# A nanobody against a molybdopterin synthase sulfur carrier subunit

The starting design is a 120-residue nanobody that sits with all three complementarity-determining regions (CDRs) against its target, the molybdopterin synthase sulfur carrier subunit from Acidobacteriota. Every structure and binding effect described here is a computed prediction, not a measurement.

Target sequence: MNRQIQVKVLFFGATAEITKTREIDIEIPANMKAGELLNQITCKFPSLKNYSLLMAVNQEYANAEKILEDRDEIAIFTPVSGG

Starting design: EVQLAESGGGLVEPGGSLRLSCAASGRNSKIYEMGWGRQAPGKQRELVATIPYIGITQYVDSVKGRFTISRDNAKNTVYLQMNSLKPEDTAVYYCNADASGYGGEIYYSWGQGTQVTVSS

Predicted starting complex, target first:
């Protein structure tokens, strides 16, 4: 039986403006990686594919290999770039 | 919907420090992220530091280790502690906020700016 978990995705700055969304609640398979969730999000909001994206899970930066847990909060940003 | 008032700019010698403050008013607005940008003469405004309400900070590389952004949610105020200032940091510094409007609209607001001048 494929167990489902619920997570919250948060958007800030440019990602909030692009998606017109501050947050969504989403049900995903248990043991999904953060990178897989990000792929689902960029499919839902294709304009995000034009940007470099950073993730934080529960207020800590995370890479694509982070395993998501029930009630995790995943924030998606664009980086602050400088020259 | 959100009014931003910066303070703390001034003239300082290289190696010195300044602390900028920015108070947001319009207390019924939800403020999701605050930050600082700067604009040097003849250049485009650039973001310098950001802090969303969840507390994770970002900095442009040129200021990492020298500047610290912080937020006082009770006062709706963001601060920028600027240490080890260099002449290259000379700019007008603008506070910004990412806020929701009454109908759920997403707005970026910028303040009027405060001058920081670093000269020997």

Residues are numbered sequentially along each chain, without an antibody numbering scheme.

The target's Phe12, on a strand, is surrounded by the binder's Tyr32 from CDR1 and Pro52, Tyr53 and Ile54 from CDR2. CDR2 continues along the target's Gln59–Tyr61 loop to Thr78 and Val80. CDR3 meets the target's Gly13, Arg22 and the helix bearing Ala16 and Glu17.

Each trial mutates the reference, meaning the best design so far, and is compared with it. Mutations come in pairs, so neither can be judged alone.

## CDR1 and CDR3 beside the target's Arg22

Does p.Tyr32Phe/p.Asp98Phe weaken or strengthen predicted binding?

It weakens it greatly, and no reliable pose emerges. In the reference, binder Tyr32 rests against target Phe12 and Arg22, while binder Asp98 forms a salt bridge with Arg22 and a hydrogen bond to the target's Gly13 backbone. Phenylalanine can make neither bond, a plausible cost alongside the lost tyrosine hydroxyl.

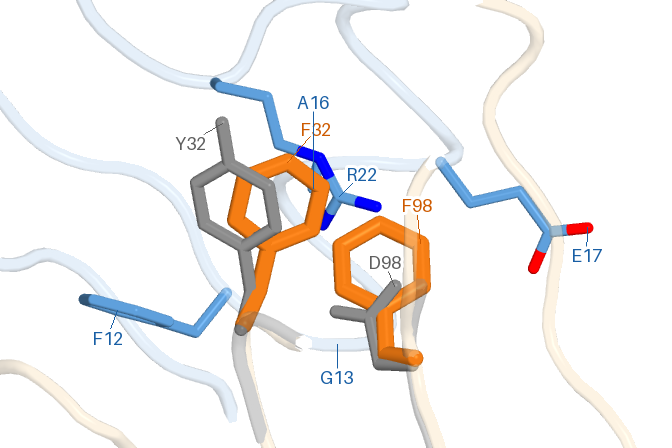
The p.Tyr32Phe/p.Asp98Phe variant laid onto the reference pose near target Phe12, Gly13 and Arg22, with old side chains gray, new ones orange and target residues blue. The close-ups each come from a single predicted structure, whose polar contacts are dashed; some don't hold up in repeat predictions, and the text doesn't count them.

Is p.Tyr32Pro/p.Asp98Glu expected to increase affinity for the target?

No, a decrease is expected, and the binder's placement is uncertain. Glutamate keeps the charge but is one carbon longer, which may misalign the bonds to target Gly13 and Arg22. Proline removes the aromatic ring at binder position 32 and constrains CDR1.

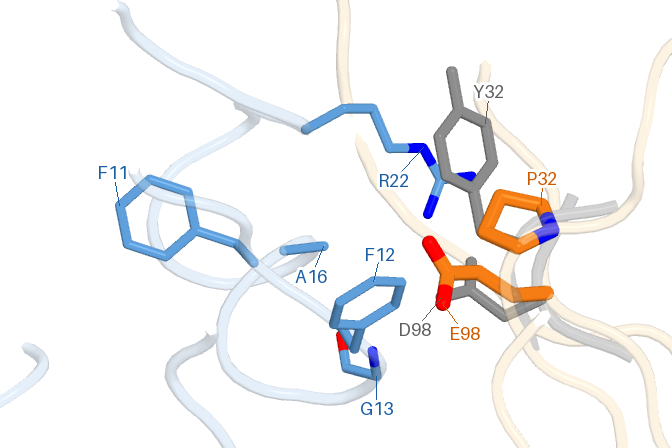
The p.Tyr32Pro/p.Asp98Glu variant superposed on the reference pose beside target Phe12, Gly13 and Arg22.

You need a binder at least as good as the reference. Is p.Tyr32Phe/p.Ile106Leu predicted to clear that bar?

No, it falls short, with no trustworthy pose. Binder Ile106, in CDR3, normally lies against target Ala16, Lys20 and Arg22. Both mutations are conservative, which suggests that the tyrosine hydroxyl, the isoleucine's branching or both matter.

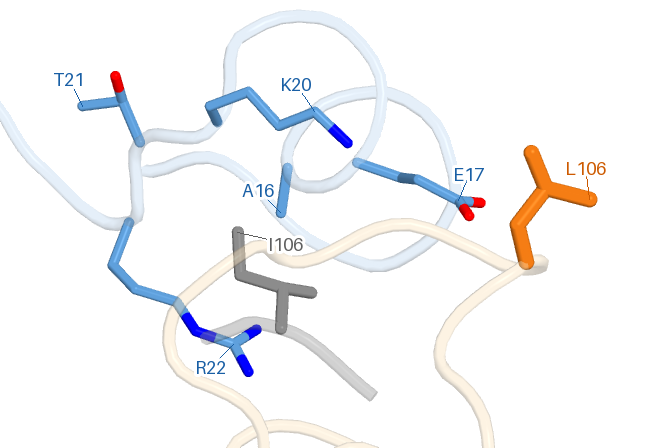
The p.Ile106Leu mutation overlaid on the reference pose near target Ala16, Lys20 and Arg22.

Does p.Tyr32Trp/p.Tyr108Glu weaken or strengthen modelled binding?

Neither; it stays about level, and the reference stands. Binder Trp32 keeps target Phe12 and Arg22, reaches Leu10 and hydrogen-bonds to the Phe11 backbone. Binder Glu108 gives up the tyrosine's hydrogen bond to target Gly13 and its packing against Gly13 and Glu17, while binder Ile106 loses target Lys20. Gains in CDR1 may offset losses in CDR3.

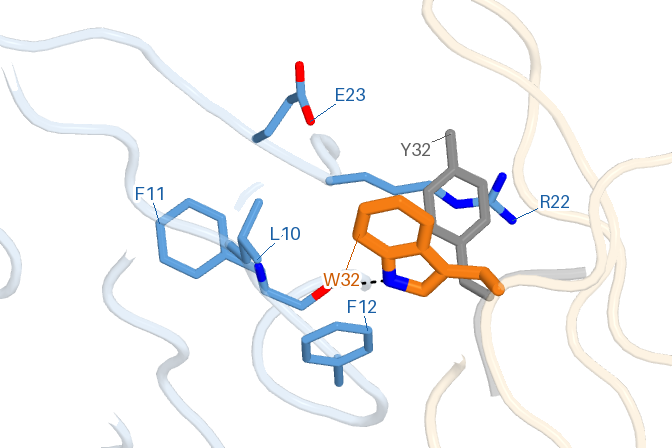
The p.Tyr32Trp mutation beside target Leu10, Phe11, Phe12 and Arg22.

## The loops surrounding the target's Phe12

Should p.Ile54Phe/p.Tyr108His raise the computed affinity?

No, a large decrease is expected, and no dependable pose is found. Binder Ile54 fits against target Phe12 and Gln59, where a rigid ring may be awkward. At binder position 108, histidine is shorter than tyrosine and may not reach the target's Gly13 backbone.

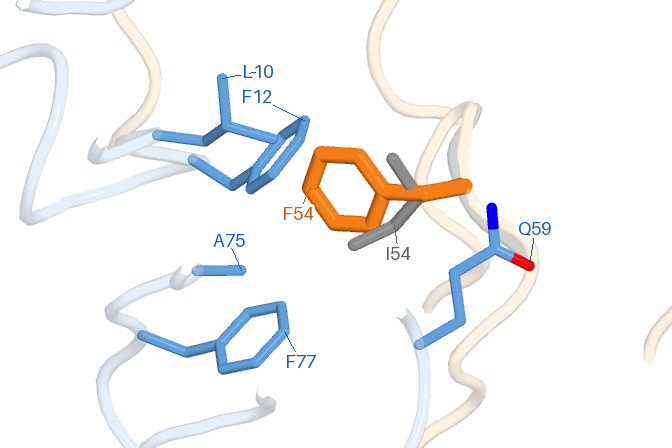
The p.Ile54Phe mutation laid onto the reference pose near target Phe12, Gln59 and Phe77.

Is p.Glu33Lys/p.Thr50Lys predicted to be at least as good as the reference?

No, it falls far short and cannot be placed with confidence. Binder Glu33 (CDR1) only grazes target Phe12 and Gly13, as binder Thr50 (CDR2) does target Val80. Two long, positively charged side chains may be hard to accommodate beside this largely nonpolar surface.

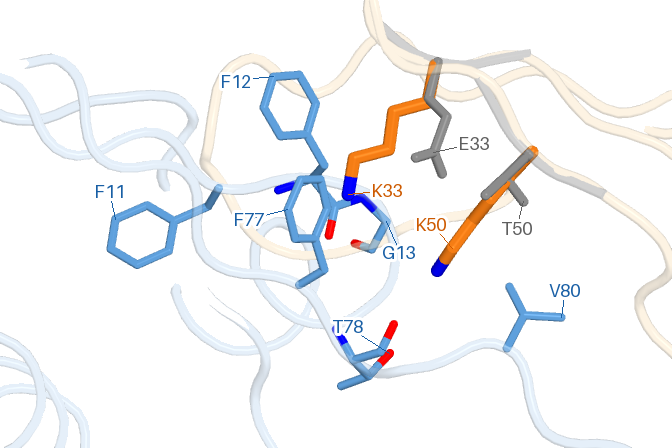
The p.Glu33Lys/p.Thr50Lys variant superposed on the reference pose by target Phe12, Gly13 and Val80.

Is binding predicted to weaken or strengthen with p.Tyr32Lys/p.Ile106Pro?

It weakens sharply, leaving no credible pose. Lysine replaces the ring against target Phe12 and puts a positive charge near target Arg22. Proline may reshape CDR3 where isoleucine met the target's helix.

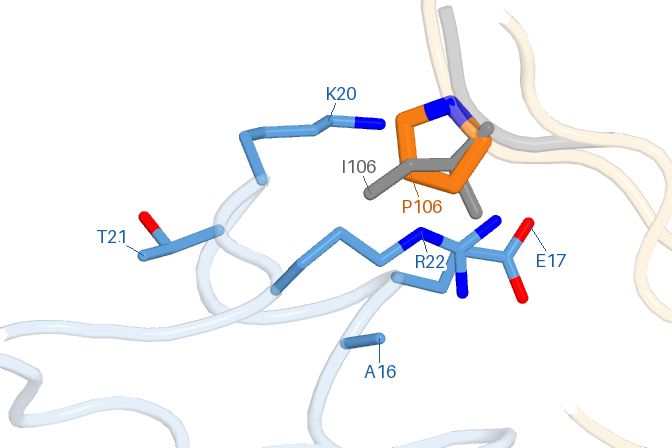
The p.Ile106Pro mutation overlaid on the reference pose near target Ala16, Lys20 and Arg22.

Is p.Pro52Leu/p.Gln58Asp expected to increase affinity?

Yes, a large increase is expected, and this variant becomes the reference. Binder Leu52 keeps target Phe12 and also reaches Phe77, a sensible fit for a hydrophobic side chain between aromatic rings. Binder Asp58 retains the packing and the hydrogen bond to the backbone at target Val80, but drops glutamine's bond to Thr78. Elsewhere, the binder's framework Val60 gains target Ser81, and its Ile106 loses target Lys20.

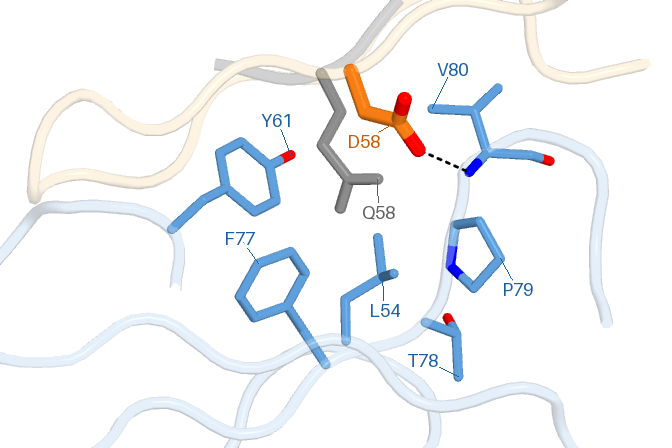
The p.Gln58Asp mutation beside target Phe77, Thr78, Pro79 and Val80.

Does p.Ser29Tyr/p.Ala99Ser clear the bar set by this reference in the predictions?

Yes, and surpasses it, so both mutations are carried forward into a new reference. Binder position 29, in CDR1, has no persistent target contact before or after. Binder Ser99, in CDR3, uses its backbone to bond to target Arg22, just as alanine did. The contacts do not explain the gain.

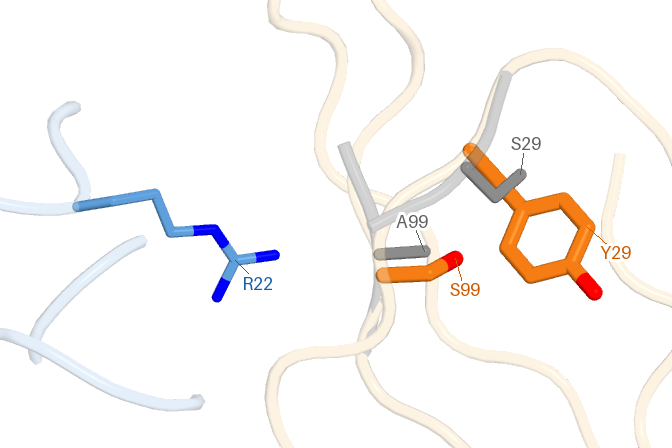
The p.Ser29Tyr/p.Ala99Ser mutations shown with target Arg22.

## CDR2 along the target's Tyr61 and Val80

Does p.Thr57Leu/p.Asp58Leu weaken or strengthen predicted binding?

It weakens it. Binder Leu57 preserves the backbone hydrogen bond to target Tyr61. Binder Leu58 packs against target Phe77 and Val80 but cannot bond to the Val80 backbone. Binder Tyr32, Thr50 and Ile56 also lose target Phe12, Val80 and Gln59, respectively. The added hydrophobic contact apparently does not repay these losses.

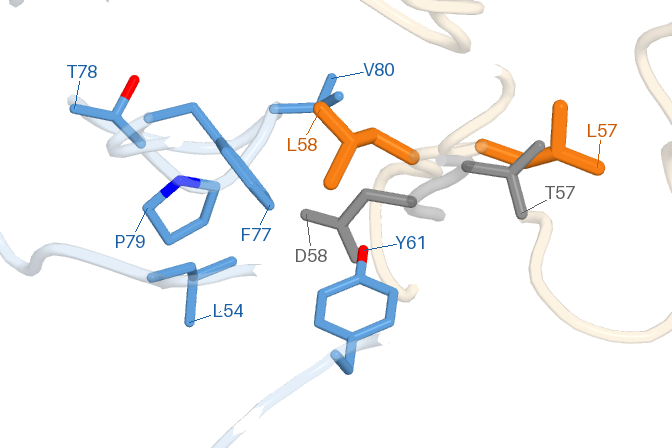
The p.Thr57Leu/p.Asp58Leu mutations near target Tyr61, Phe77 and Val80.

Is higher affinity expected from p.Asn28Thr/p.Asp58Gln?

No, essentially no change is expected, and the reference stays. Binder position 28, in CDR1, makes no lasting target contact either way. Restored Gln58 bonds to the target's Thr78 and Val80 backbones and packs against Phe77, Pro79 and Val80, while binder Ile54 loses target Gln59 and binder Tyr108 its packing on target Gly13. The tie hints that Leu52 contributed more than Asp58 to their joint gain.

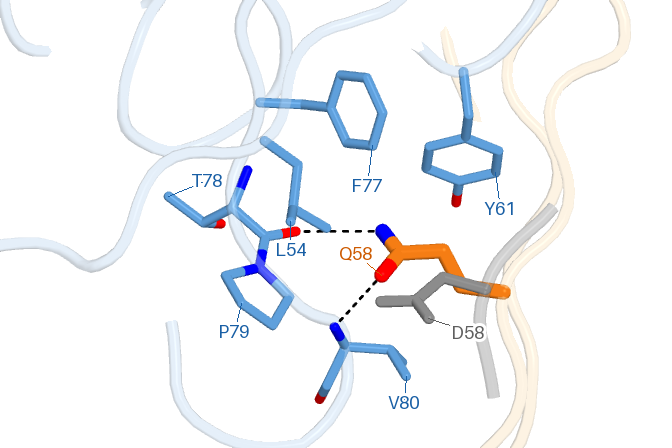
The p.Asp58Gln mutation beside target Phe77, Thr78, Pro79 and Val80.

Does p.Ile54Phe/p.Ser99Asn at least match the reference in modelled binding?

No, it falls far short. Binder Phe54 still touches target Phe12 and Gln59, but binder Asn99 loses the backbone bond to target Arg22. Binder Asp98 loses its bond to target Gly13, and binder Ile56 leaves target Ala56. Binder Glu33 picks up target Phe12 and a bond to the Gly13 backbone, which apparently cannot make up for the loosened CDR3.

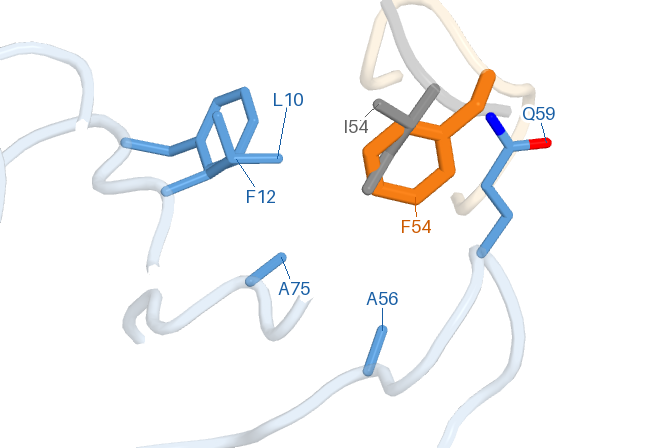
The p.Ile54Phe mutation near target Leu10, Phe12 and Gln59.

Does p.Ile56Met/p.Ser100Asn weaken or strengthen computed binding?

It weakens it. Binder Met56 touches the same target residues as isoleucine (Ala56, Gln59, Glu60, Tyr61 and Phe77), and binder Asn100 keeps serine's hydrogen bond to target Arg22. Only binder Tyr108's packing on target Gly13 disappears. The contacts explain little, though methionine's flexibility may carry a cost.

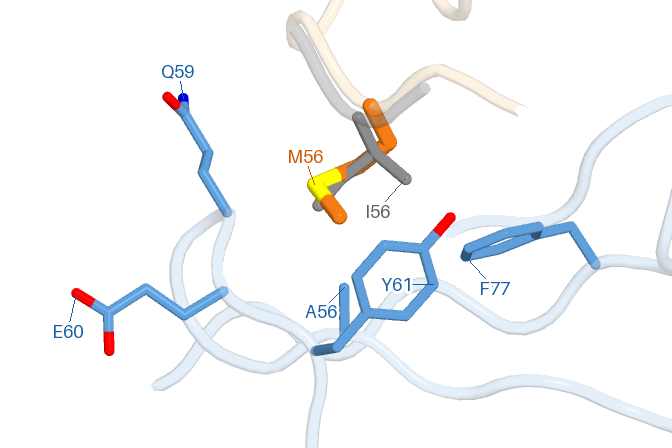
The p.Ile56Met mutation among target Ala56, Gln59, Glu60, Tyr61 and Phe77.

Is p.Tyr32Phe/p.Asp58Lys expected to increase affinity?

No, a steep decrease is expected, with no reliable pose. Binder position 32 again loses its hydroxyl. Lysine reverses the charge at binder position 58 and cannot accept a hydrogen bond as aspartate can, which may break the link to the target's Val80 backbone.

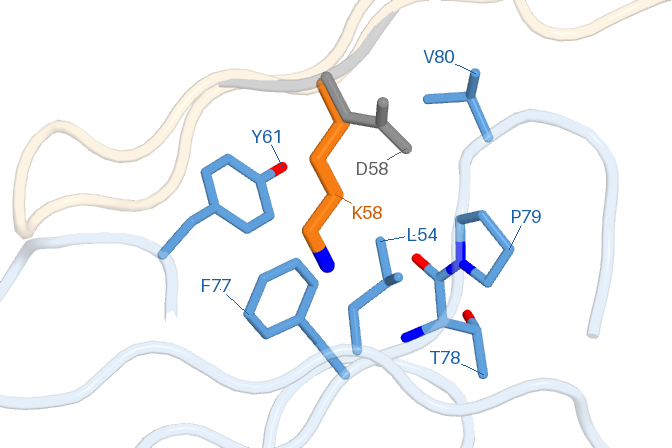
The p.Asp58Lys mutation laid onto the reference pose near target Phe77, Thr78 and Val80.

Is p.Tyr32Ile/p.Thr57Ile predicted to hold its own against the reference?

No, it falls well short, and its pose is doubtful. Isoleucine offers no flat ring to target Phe12 and Arg22. Binder Thr57 bonds to target Tyr61 through its backbone, which isoleucine could also do, so position 32 is the likelier cause, though this is unproven.

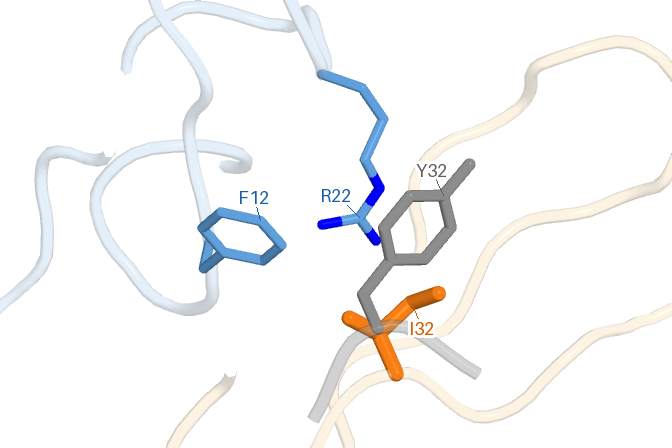
The p.Tyr32Ile mutation with target Phe12 and Arg22.

Does p.Ile56Phe/p.Asp58Asn weaken or strengthen predicted binding?

It weakens it greatly, and no convincing pose emerges. Phenylalanine may be too bulky for the space binder Ile56 fills between target Ala56, Tyr61 and Phe77. Asparagine removes aspartate's charge near target Val80, but neutral glutamine is tolerated there, so charge alone seems an unlikely explanation.

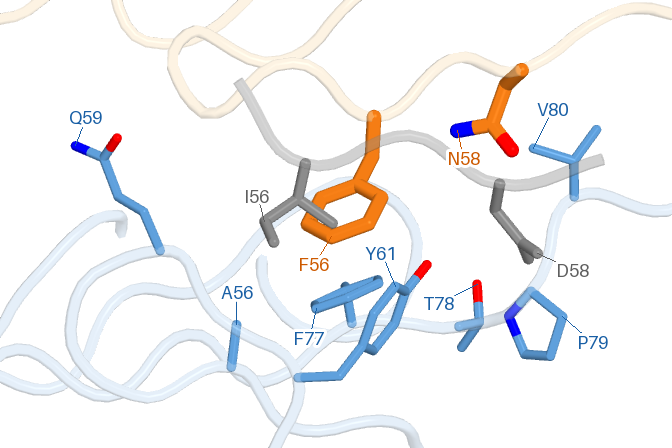
The p.Ile56Phe/p.Asp58Asn mutations near target Ala56, Tyr61, Phe77 and Val80.

Should p.Ile56Arg/p.Ile106Val increase the modelled affinity?

No, a large decrease is expected, and the placement is unreliable. Arginine brings length and charge to the site that binder Ile56 fills snugly. Valine trims the CDR3 side chain that, in this reference, lies against target Ala16, Glu17 and Arg22. Either could spoil the fit.

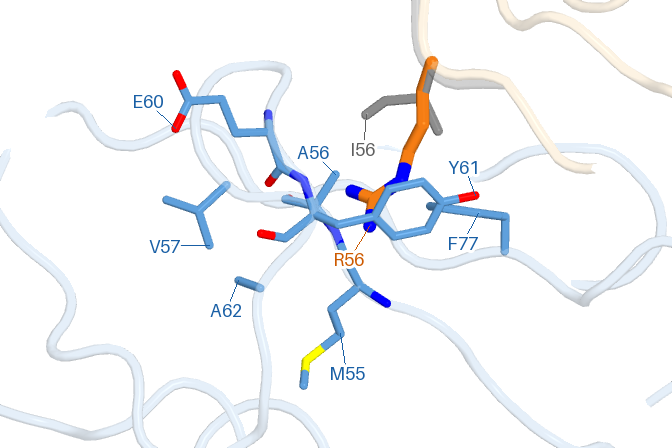
The p.Ile56Arg mutation overlaid on the reference pose near target Ala56, Glu60, Tyr61 and Phe77.

You still need a binder as good as the reference. Is p.Tyr53Val/p.Asp58Ile predicted to qualify?

No, it falls short. Binder Val53 still touches target Phe12, with a smaller side chain. Binder Ile58 packs against target Phe77, Pro79 and Val80 but forfeits the hydrogen bond, while binder Thr50 and Ile54 lose target Val80 and Gln59, respectively. As with leucine, extra packing seems a poor substitute for that bond.

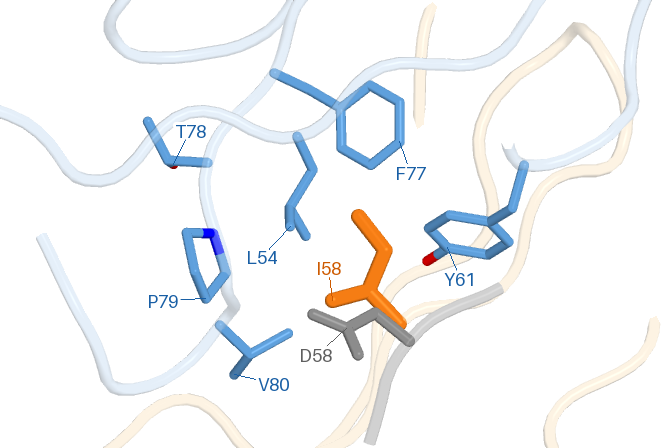
The p.Asp58Ile mutation beside target Phe77, Pro79 and Val80.

## The interface as a whole

The best design carries p.Ser29Tyr/p.Pro52Leu/p.Gln58Asp/p.Ala99Ser. It is predicted to bind far better than the start, with moderate confidence in the modelled interface.

Final design: EVQLAESGGGLVEPGGSLRLSCAASGRNYKIYEMGWGRQAPGKQRELVATILYIGITDYVDSVKGRFTISRDNAKNTVYLQMNSLKPEDTAVYYCNADSSGYGGEIYYSWGQGTQVTVSS

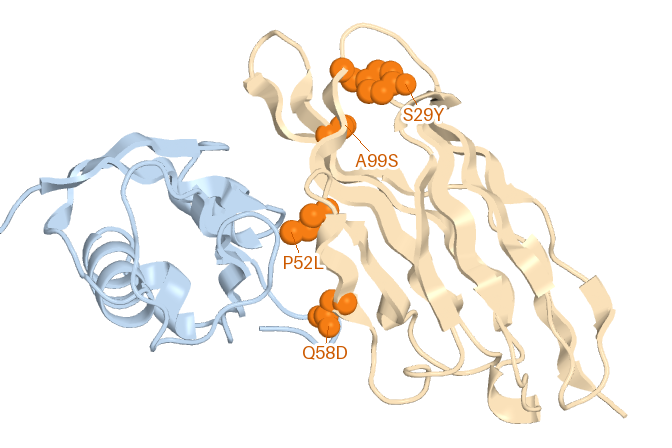
The whole final complex, with the target pale blue, the binder pale orange and side chains that differ from the start as orange spheres.

The predictions favor a binder that covers the target's Phe12 and Phe77 with well-fitted hydrophobic side chains: leucine at 52, tyrosine at 53 and isoleucine at 54 and 56. At binder position 32 they favor a large aromatic able to donate a hydrogen bond, tyrosine or possibly tryptophan. At 58 they favor aspartate or glutamine bonded to the target's Val80 backbone, next to the backbone bond from binder Thr57 to target Tyr61.

In CDR3, the favored arrangement has Asp98 and small residues at 99 and 100 holding the target's Arg22, with Ile106 and Tyr108 against the helix. Tyr29 accompanies a predicted gain but has no evident interface role.

Bearing in mind that every mutation is tested with a partner, the predictions argue against removing the ring or its polar group at binder position 32, placing lysines at 33 and 50, and enlarging 54 or 56. They also disfavor replacing Asp98 or Ile106, and trading the hydrogen bond at 58 for hydrophobic contact.